Target, a CBS domain-containing protein from Pseudomonadota: MNSHDKIRVRDVMANTFVVVDGLTTVHQGIRLAREHQVKALVVNKRHEDDEFGIVLMNDIAKKVLAKNRSPNRTNIYEIMTKPALCVSPDMNVKYCARLFERFGISRAPVIENGEVIGMVSYNNIVINAMARDDE

Starting antibody Fv: VH: QVQLVQSGAEVKKPGASVKVSCKASGYTFTDHFINWMRQAPGQGLEWMGWINPNSGETTYADKFQGRVTFTLDTSISTAYMELSRLRSDDTAVYYCAREMGIYDEDGGEKWGQGTLVTVSS VL: DVVMTQSPLSLPVTLGQPASISCRSSQSVKLSSVQSLLHWYLQKPGQSPQLLIYLASARYWGVPDRFSGSGSGTDFTLKISRVEAEDVGVYYCMQNLPEPFTFGQGTKLEIK

Predicted structure:
């Protein structure tokens, strides 16, 4: 437990991520998620002063499939969460996990110098931080 | 229609305790943290701490540590704040507020209506 | 503790004119390079506070687009492009990054 106080988000995050434009269709978003084996899509800013968005695969299930909407006729921006909560790679993973609990989320884009560099999730923290030899 | 309904106004003497209730409806009670704030008459807002209804974990601002206790009754979706050893400068409106959820349409922040606690001799 | 300092504390405004409120924190409230855990509330007379802006610049649901927030780290601004009578009240900035969570002193906006 105490050794996890030193572990940063950058040490556990997934380095594979997908960034899409908001006008991407849900169908194309699903294809990209499958191709890159990711559970979430980051939706890019439209300009410097804009915010990142996020679409979880759960959102597609709840907002598209469960609602009998067509993935080919639904754009990602229609179902995204914006702003997406974004975290620093330097954030302590224990604090990151508590932040997730406070805000009711399970994953977030990792942003450094205004650019997406990864994704962090509860699963990343459990698998990569808590399975370390210095438990 | 998320709602937080607080108990009614109370008048207390110095040295007594007060327990304010905050009944939640319109959402899954255990999914969101509850924050407690207070506002003395004509003054600004002051954060007292939070409780996680899922785990029962609490955090108290240092100023209130040792005098305030947050508790829950999850069977009736209700949070409680008890403040002991009351002083006249504890006279304030006490608010509960649901922590904002970000990824969900039901995740908005919502405040209770406030509970006036007056501490006077 | 993070001290949140608002300016001005009293803001008389002519109806239809713009208004601007400053909030400064004693230490950075950046969550990441793109976001700060800095929020703006309005407390209308006789009411509970209501969220207007979160993460420094995101408008909360139902908030008119004449409200905008900006800033990062330690310096933040709330702007109202055209003040309406319903905007009267006390505006607070608040940070919820490190505990204790703290509010600014409040800015009382009133119509002259």
């Amino acid at each position: 437990m105490n050794s996890h106080d030193k572990i940063r988000v950058r040490d556990v995050m997934a380095n594979t991520f997908v960034v899409v434009d908001g006008l991407t269709t849900v169908h194309q978003g699903i294809r990209l998620a499958r191709e890159h084996q990711v559970k979430a899509l980051v939706v890019n800013k439209r300009h410097e002063d804009d915010e990142f968005g996020i679409v979880l695969m759960n959102d597609i299930a709840k907002k598209v499939l469960a609602k009998n909407r067509s993935p080919n006729r639904t754009n990602i921006y229609e179902i995204m969460t914006k702003p997406a909560l974004c975290v620093s790679p330097d954030m302590n993973v224990k604090y990151c996990a508590r932040l997730f609990e406070r805000f009711g989320i399970s994953r977030a884009p990792v942003i450094e110098n205004g650019e997406v560099i990864g994704m962090v999730s509860y699963n990343n923290i459990v698998i990569n931080a808590m399975a370390r030899d210095d438990e | 229609q998320v709602q937080l309904v607080q108990s009614g106004a109370e008048v207390k003497k110095p040295g007594a305790s007060v327990k304010v209730s905050c009944k939640a409806s319109g959402y899954t009670f255990t999914d969101h943290f509850i924050n407690w704030m207070r506002q003395a008459p004509g003054q600004g807002l002051e954060w007292m701490g939070w409780i996680n209804p899922n785990s029962g974990e609490t955090t108290y601002a240092d100023k209130f540590q040792g005098r305030v206790t947050f508790t829950l009754d999850t069977s009736i979706s209700t949070a409680y704040m008890e403040l002991s050893r009351l002083r006249s400068d504890d006279t304030a409106v006490y608010y509960c507020a649901r922590e904002m959820g970000i990824y969900d349409e039901d995740g908005g922040e919502k405040w209770g209506q406030g509970t006036l606690v007056t501490v006077s001799s | 503790d993070v001290v949140m300092t608002q300016s001005p504390l009293s803001l008389p405004v002519t109806l239809g004119q713009p208004a601007s409120i400053s909030c400064r924190s004693s230490q950075s409230v950046k969550l990441s390079s793109v976001q700060s855990l800095l929020h703006w509330y309005l407390q209308k007379p006789g009411q509970s506070p209501q969220l207007l802006i979160y993460l420094a610049s995101a408008r909360y649901w139902g908030v008119p687009d004449r409200f905008s927030g900006s800033g990062s780290g330690t310096d933040f601004t709330l702007k109202i492009s055209r003040v309406e009578a319903e905007d009267v009240g006390v505006y607070y900035c608040m940070q919820n990054l490190p505990e204790p969570f703290t509010f600014g002193q409040g800015t009382k906006l009133e119509i002259k």

Numbering is sequential along each chain, and residues given without a heavy-chain or light-chain label belong to the target. All structures and binding outcomes were computed, and none was measured.

Light-chain CDR-L1 lay along a target loop, hydrogen-bonding to the backbone of Ala84 and Cys86 and covering nearby Leu85, Met91, Leu99 and Ile111. CDR-L2 met Pro83 and Glu51. The heavy-chain loops and light-chain CDR-L3 engaged a helix bearing Tyr95, Arg98, Glu101, Arg102 and Phe103. Each variant was built on and compared with the template, the best design up to that point.

Variant 1 combined heavy-chain M100P with light-chain L97N and ranked far lower. The CDR-H3 methionine had only grazed Arg102 and Phe103, while the CDR-L3 leucine had rested against Tyr95 and hydrogen-bonded to it through its own backbone. No reliable complex was obtained. Proline restricts backbone geometry and may have distorted CDR-H3.

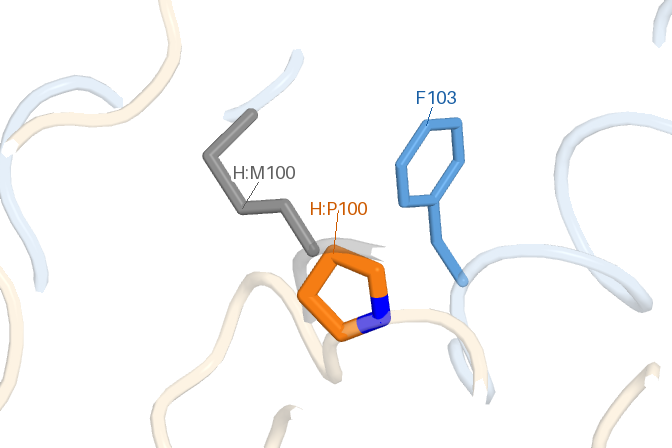
Heavy-chain M100P is shown beside Phe103, with the old side chain gray, the new one orange and the target blue. In every panel, a dashed line is a polar contact in that particular model; the text counts only contacts that most of the models share.

Variant 2, heavy-chain E99Y with light-chain L31E, was strongly disfavored by the calculation. The first replacement removed a CDR-H3 salt bridge to Arg102, and the second put a carboxylate where a CDR-L1 leucine had covered Leu85, Met91 and Leu99. Either could have been costly, but the Fv could not be placed with confidence.

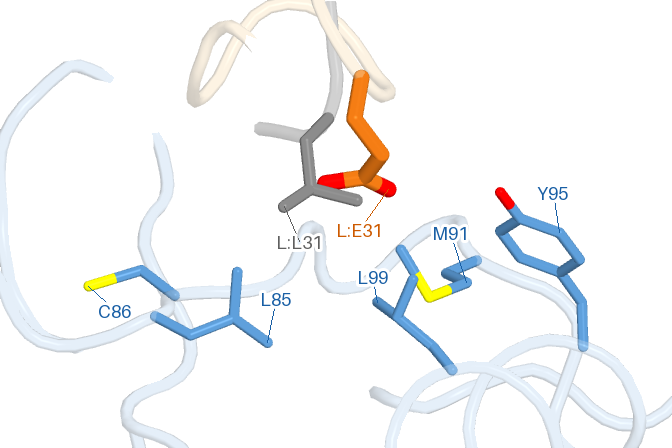
Light-chain L31E is shown with Leu85, Cys86, Met91, Tyr95 and Leu99.

Light-chain S33D and V34G, in variant 3, were predicted to diminish binding greatly. In CDR-L1, the serine had hydrogen-bonded to the backbone of Asn113 and Gly114, and the valine had lain against Cys86 and Ile111. The new arrangement was uncertain, although losing both a hydroxyl donor and a nonpolar side chain plausibly loosened the loop.

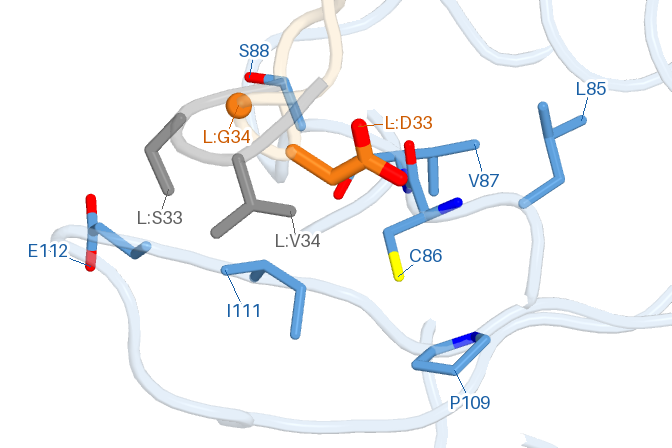
Light-chain S33D and V34G are overlaid on the template pose near Cys86, Val87 and Ile111.

Variant 4 carried heavy-chain F33Y and light-chain Y54V and ranked lower. The new CDR-H1 tyrosine kept the contacts with Glu101 and Arg102 and added a hydrogen bond to Glu101, but the framework valine no longer reached Pro83. CDR-H3 also lost its salt bridge to Arg102 and its backbone hydrogen bond with Phe103. These losses may together have outweighed the added bond.

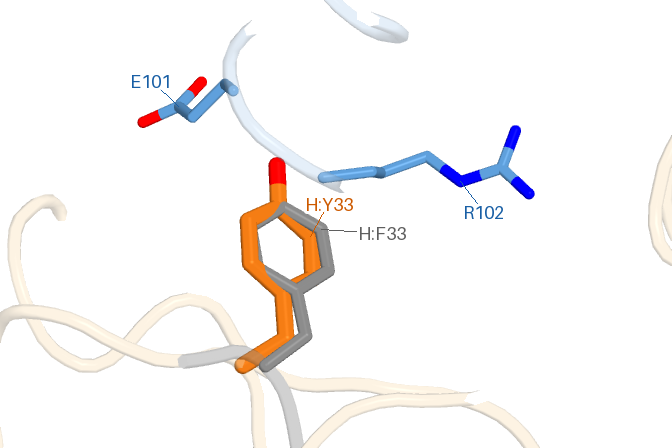
Heavy-chain F33Y is shown with Glu101 and Arg102.

In variant 5, light-chain L31Q alone was predicted to be very harmful. No dependable pose remained to inspect. A polar amide was probably a poor substitute for leucine against the hydrophobic side chains of Leu85, Met91 and Leu99.

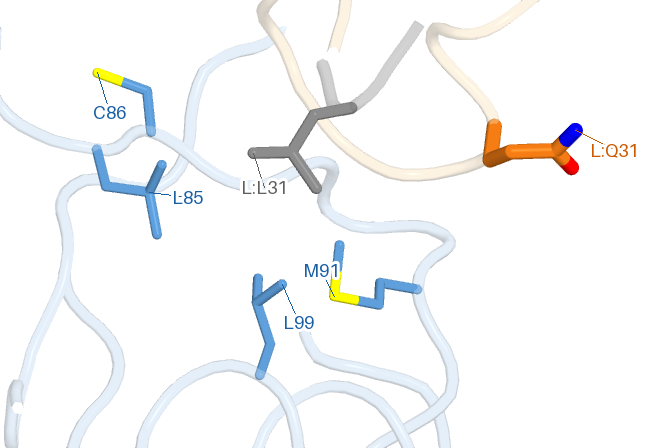
Light-chain L31Q is overlaid on the template pose beside Leu85, Cys86, Met91 and Leu99.

Variant 6 paired heavy-chain E99Q with light-chain S33I and ranked far lower. The glutamine still touched Arg102 but, being neutral, formed no salt bridge. The isoleucine leaned on Asn113 without the serine's hydrogen bonds to the Asn113 and Gly114 backbone. Both sites thus traded polar interactions for simple packing, and their effects could not be separated.

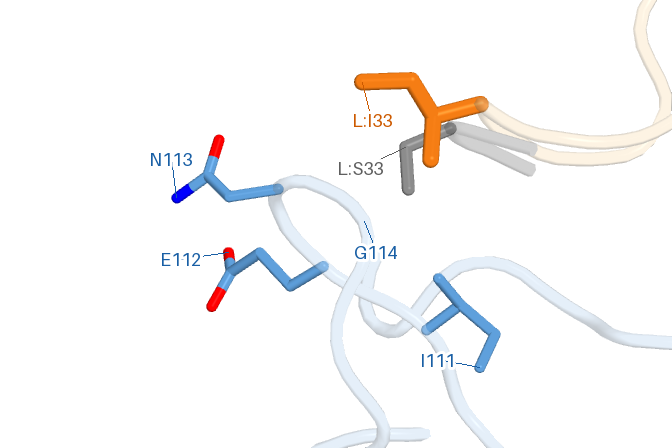
Light-chain S33I is shown with Ile111, Glu112, Asn113 and Gly114.

Light-chain L31G and S32G, in variant 7, were disfavored. The first glycine retained only a marginal contact with Met91. The second made a backbone hydrogen bond with Ser88, whereas the serine had bonded to the Cys86 backbone and touched Val87. CDR-L1 found other contacts, but these apparently did not repay the lost packing or added flexibility.

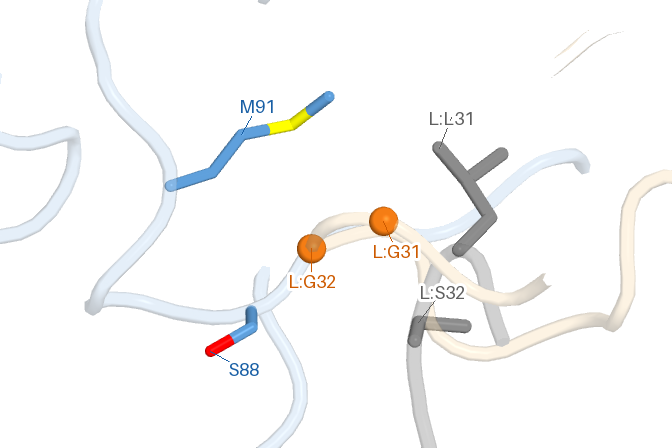
Light-chain L31G and S32G are shown near Ser88 and Met91, with the template overlaid on the new pose.

For variant 8, light-chain S32D with S33K, the calculation predicted much weaker binding. Both serines had hydrogen-bonded to target backbone, at Cys86 and at Asn113 and Gly114, respectively. Larger, charged side chains may not have fitted so close to the main chain, though the model was too uncertain to show this.

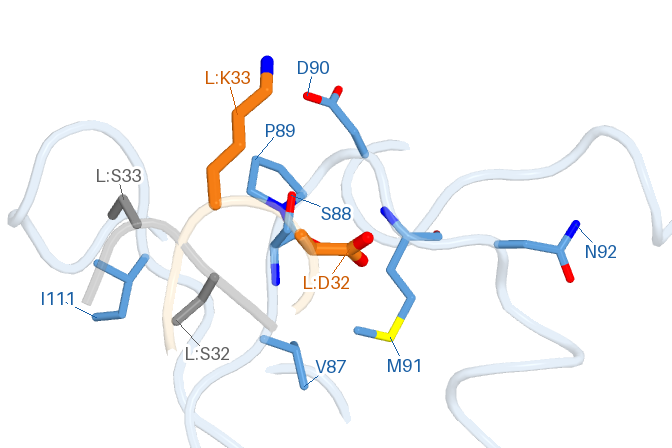
Light-chain S32D and S33K are overlaid on the template pose near Val87, Ser88, Asp90 and Ile111.

Variant 9, heavy-chain E57W with light-chain Q35G, ranked far lower. The CDR-H2 glutamate had paired with Arg98, and the CDR-L1 glutamine had bonded to the Ala84 and Cys86 backbone while resting on Leu85 and Cys86. Tryptophan lacks the charge and glycine the amide, which may explain why no trustworthy complex emerged.

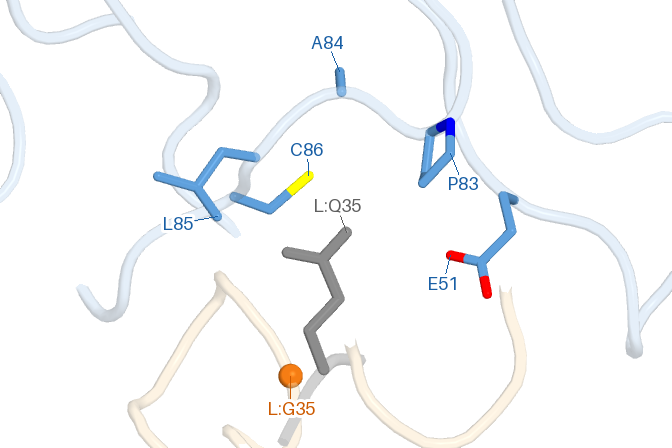
Light-chain Q35G is overlaid on the template pose beside Ala84, Leu85 and Cys86.

Light-chain Q35N and L97N, in variant 10, were predicted to be harmless, ranking about level with the template, and were not carried forward. Light-chain Asn35 gave up the glutamine's packing but preserved its hydrogen bonds to Ala84 and Cys86, suggesting that the amide mattered more than side-chain length. Light-chain Asn97 hydrogen-bonded to Tyr95. Its tolerance here pointed to the proline as the likelier problem in variant 1.

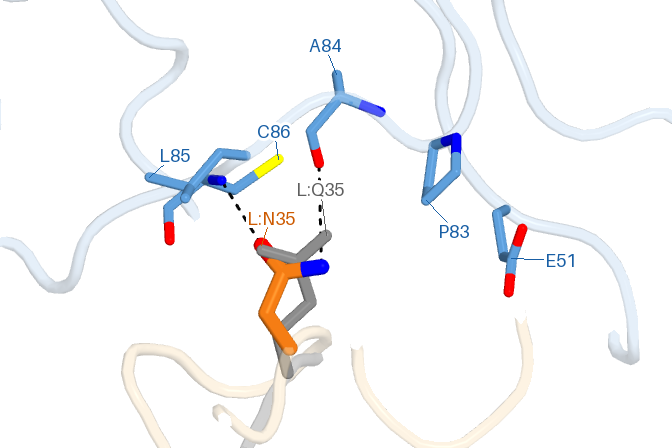
Light-chain Q35N is shown with Pro83, Ala84, Leu85 and Cys86.

Variant 11 carried light-chain L31E alone and ranked lower. The glutamate made no persistent target contact, and the neighboring CDR-L1 serines lost their hydrogen bonds to Cys86 and Gly114. As with glutamine, a polar group seemed unsuited to the hydrophobic patch. The contacts did not explain why glutamine had fared worse.

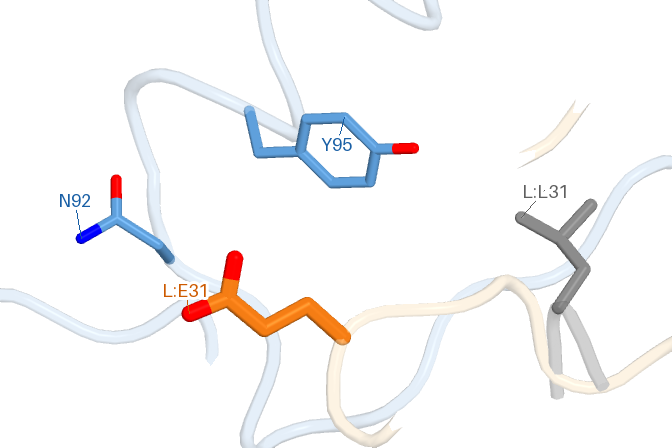
Light-chain L31E is shown near Asn92 and Tyr95, with the template overlaid on the new pose.

Variant 12 carried light-chain S57K alone and was predicted to boost binding. The CDR-L2 serine had hydrogen-bonded to Glu51, and the lysine formed a salt bridge with the same residue. With no other contacts changed, charge complementarity was the likely cause. This variant became the template.

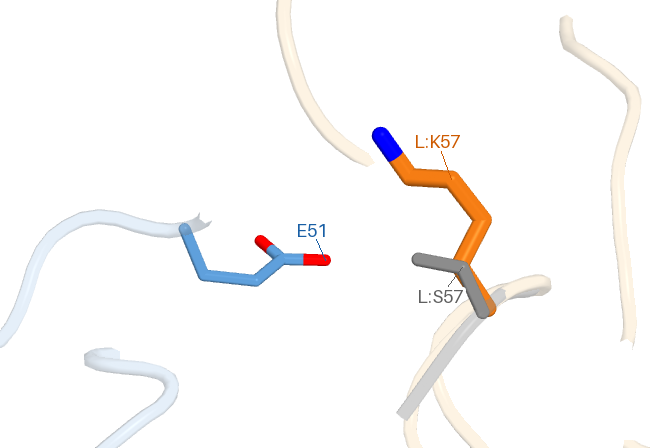
Light-chain S57K is shown with Glu51.

Light-chain S33N and E99Q, in variant 13, were strongly disfavored. In the template, light-chain Glu99 in CDR-L3 had formed a salt bridge with Arg98, and the serine had bonded to the Asn113 and Gly114 backbone. Neither new residue held a stable contact, and CDR-L1 also lost interactions with Leu85, Cys86 and Val87. Even asparagine may have been too large for the serine's place.

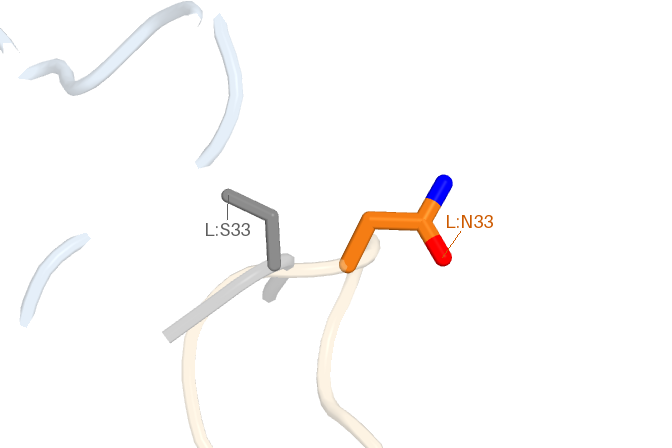
Light-chain S33N is shown with the template overlaid on the new pose and no target residue near enough to draw.

In variant 14, light-chain E99A left the ranking essentially unchanged and was not retained. Alanine abolished the salt bridge to Arg98, and the one between heavy-chain Glu99 and Arg102 also disappeared. Both therefore seemed dispensable, which made the replacements of light-chain Ser33 the more probable liabilities in variants 6 and 13.

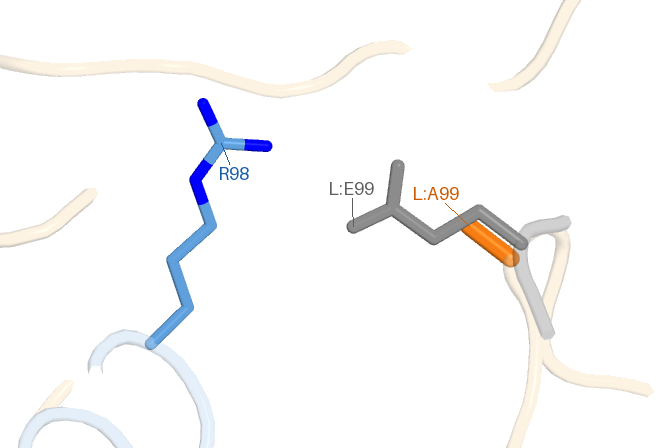
Light-chain E99A is shown with Arg98.

Variant 15 combined light-chain L31V and N96L, ranked higher and became the template. The valine kept a backbone hydrogen bond with Ser88 that the leucine had made in the preceding template, but gave up the packing against Leu85, Met91 and Leu99. In CDR-L3, light-chain Leu96 bonded to Arg102 through its own backbone, as asparagine had. Light-chain Ser32 gained contact with Cys86, while the salt bridges from heavy-chain Glu57 to Arg98 and light-chain Lys57 to Glu51 were lost. These contacts did not readily explain the gain.

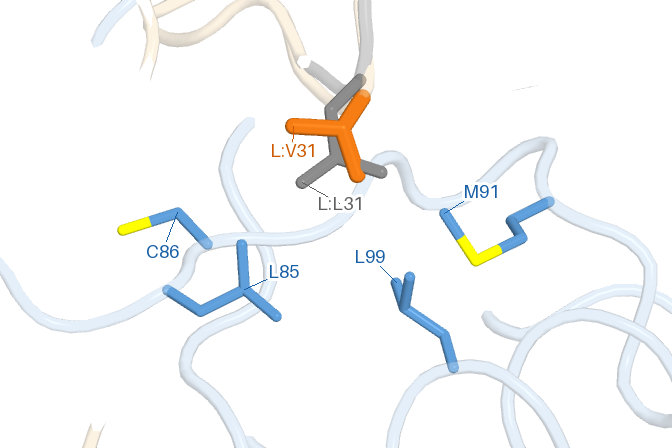
Light-chain L31V is shown with Leu85, Cys86, Met91 and Leu99.

Heavy-chain G101L and light-chain L96N, in variant 16, were together predicted to be helpful and were kept. The CDR-H3 leucine only brushed Phe103 and Gly104, much as glycine had brushed Phe103, and the restored asparagine retained the backbone bond to Arg102. Heavy-chain Glu57 regained its salt bridge with Arg98. Replacing glycine may have stiffened CDR-H3, but neither replacement was tested alone.

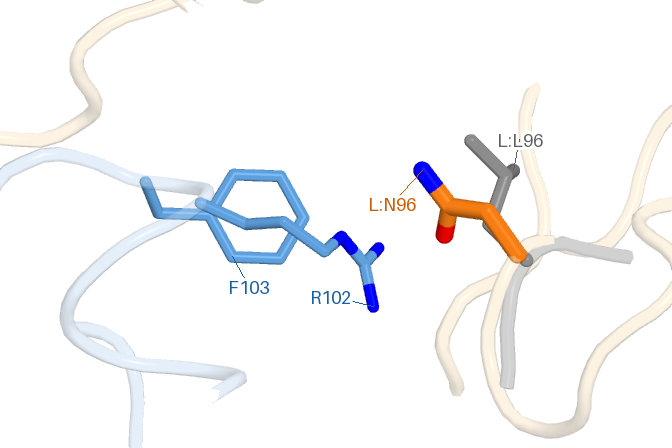
Light-chain L96N is shown with Arg102 and Phe103.

Variant 16 was the best design overall and ranked far higher than the start, from which it differed by heavy-chain G101L and light-chain L31V and S57K.

Its sequence was: VH: QVQLVQSGAEVKKPGASVKVSCKASGYTFTDHFINWMRQAPGQGLEWMGWINPNSGETTYADKFQGRVTFTLDTSISTAYMELSRLRSDDTAVYYCAREMLIYDEDGGEKWGQGTLVTVSS VL: DVVMTQSPLSLPVTLGQPASISCRSSQSVKVSSVQSLLHWYLQKPGQSPQLLIYLAKARYWGVPDRFSGSGSGTDFTLKISRVEAEDVGVYYCMQNLPEPFTFGQGTKLEIK

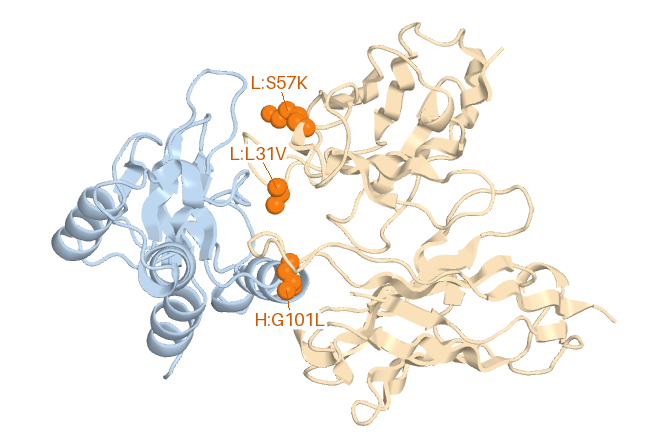
The final complex is shown with the target pale blue, the Fv pale orange and side chains that differ from the start as orange spheres.

Overall, the predictions favored a CDR-L1 that hydrogen-bonded to exposed target backbone, with small hydroxyl side chains at light-chain positions 32 and 33 and an amide at 35. Aliphatic residues suited light-chain positions 31 and 34, and lysine was preferred to serine at light-chain position 57, near Glu51, although its salt bridge did not persist. Against the helix, the best design used the aromatic rings of heavy-chain Phe33 and Trp50 and light-chain Phe101, with heavy-chain Glu57 facing Arg98. Heavy-chain Ile102 and Tyr103, never varied, covered hydrophobic surface that included Leu85, Phe103 and Ile105.

The calculation disfavored glutamine or glutamate at light-chain position 31. On the weaker evidence of paired replacements, it also disfavored larger residues at light-chain position 33, glycines in CDR-L1 and proline at heavy-chain position 100.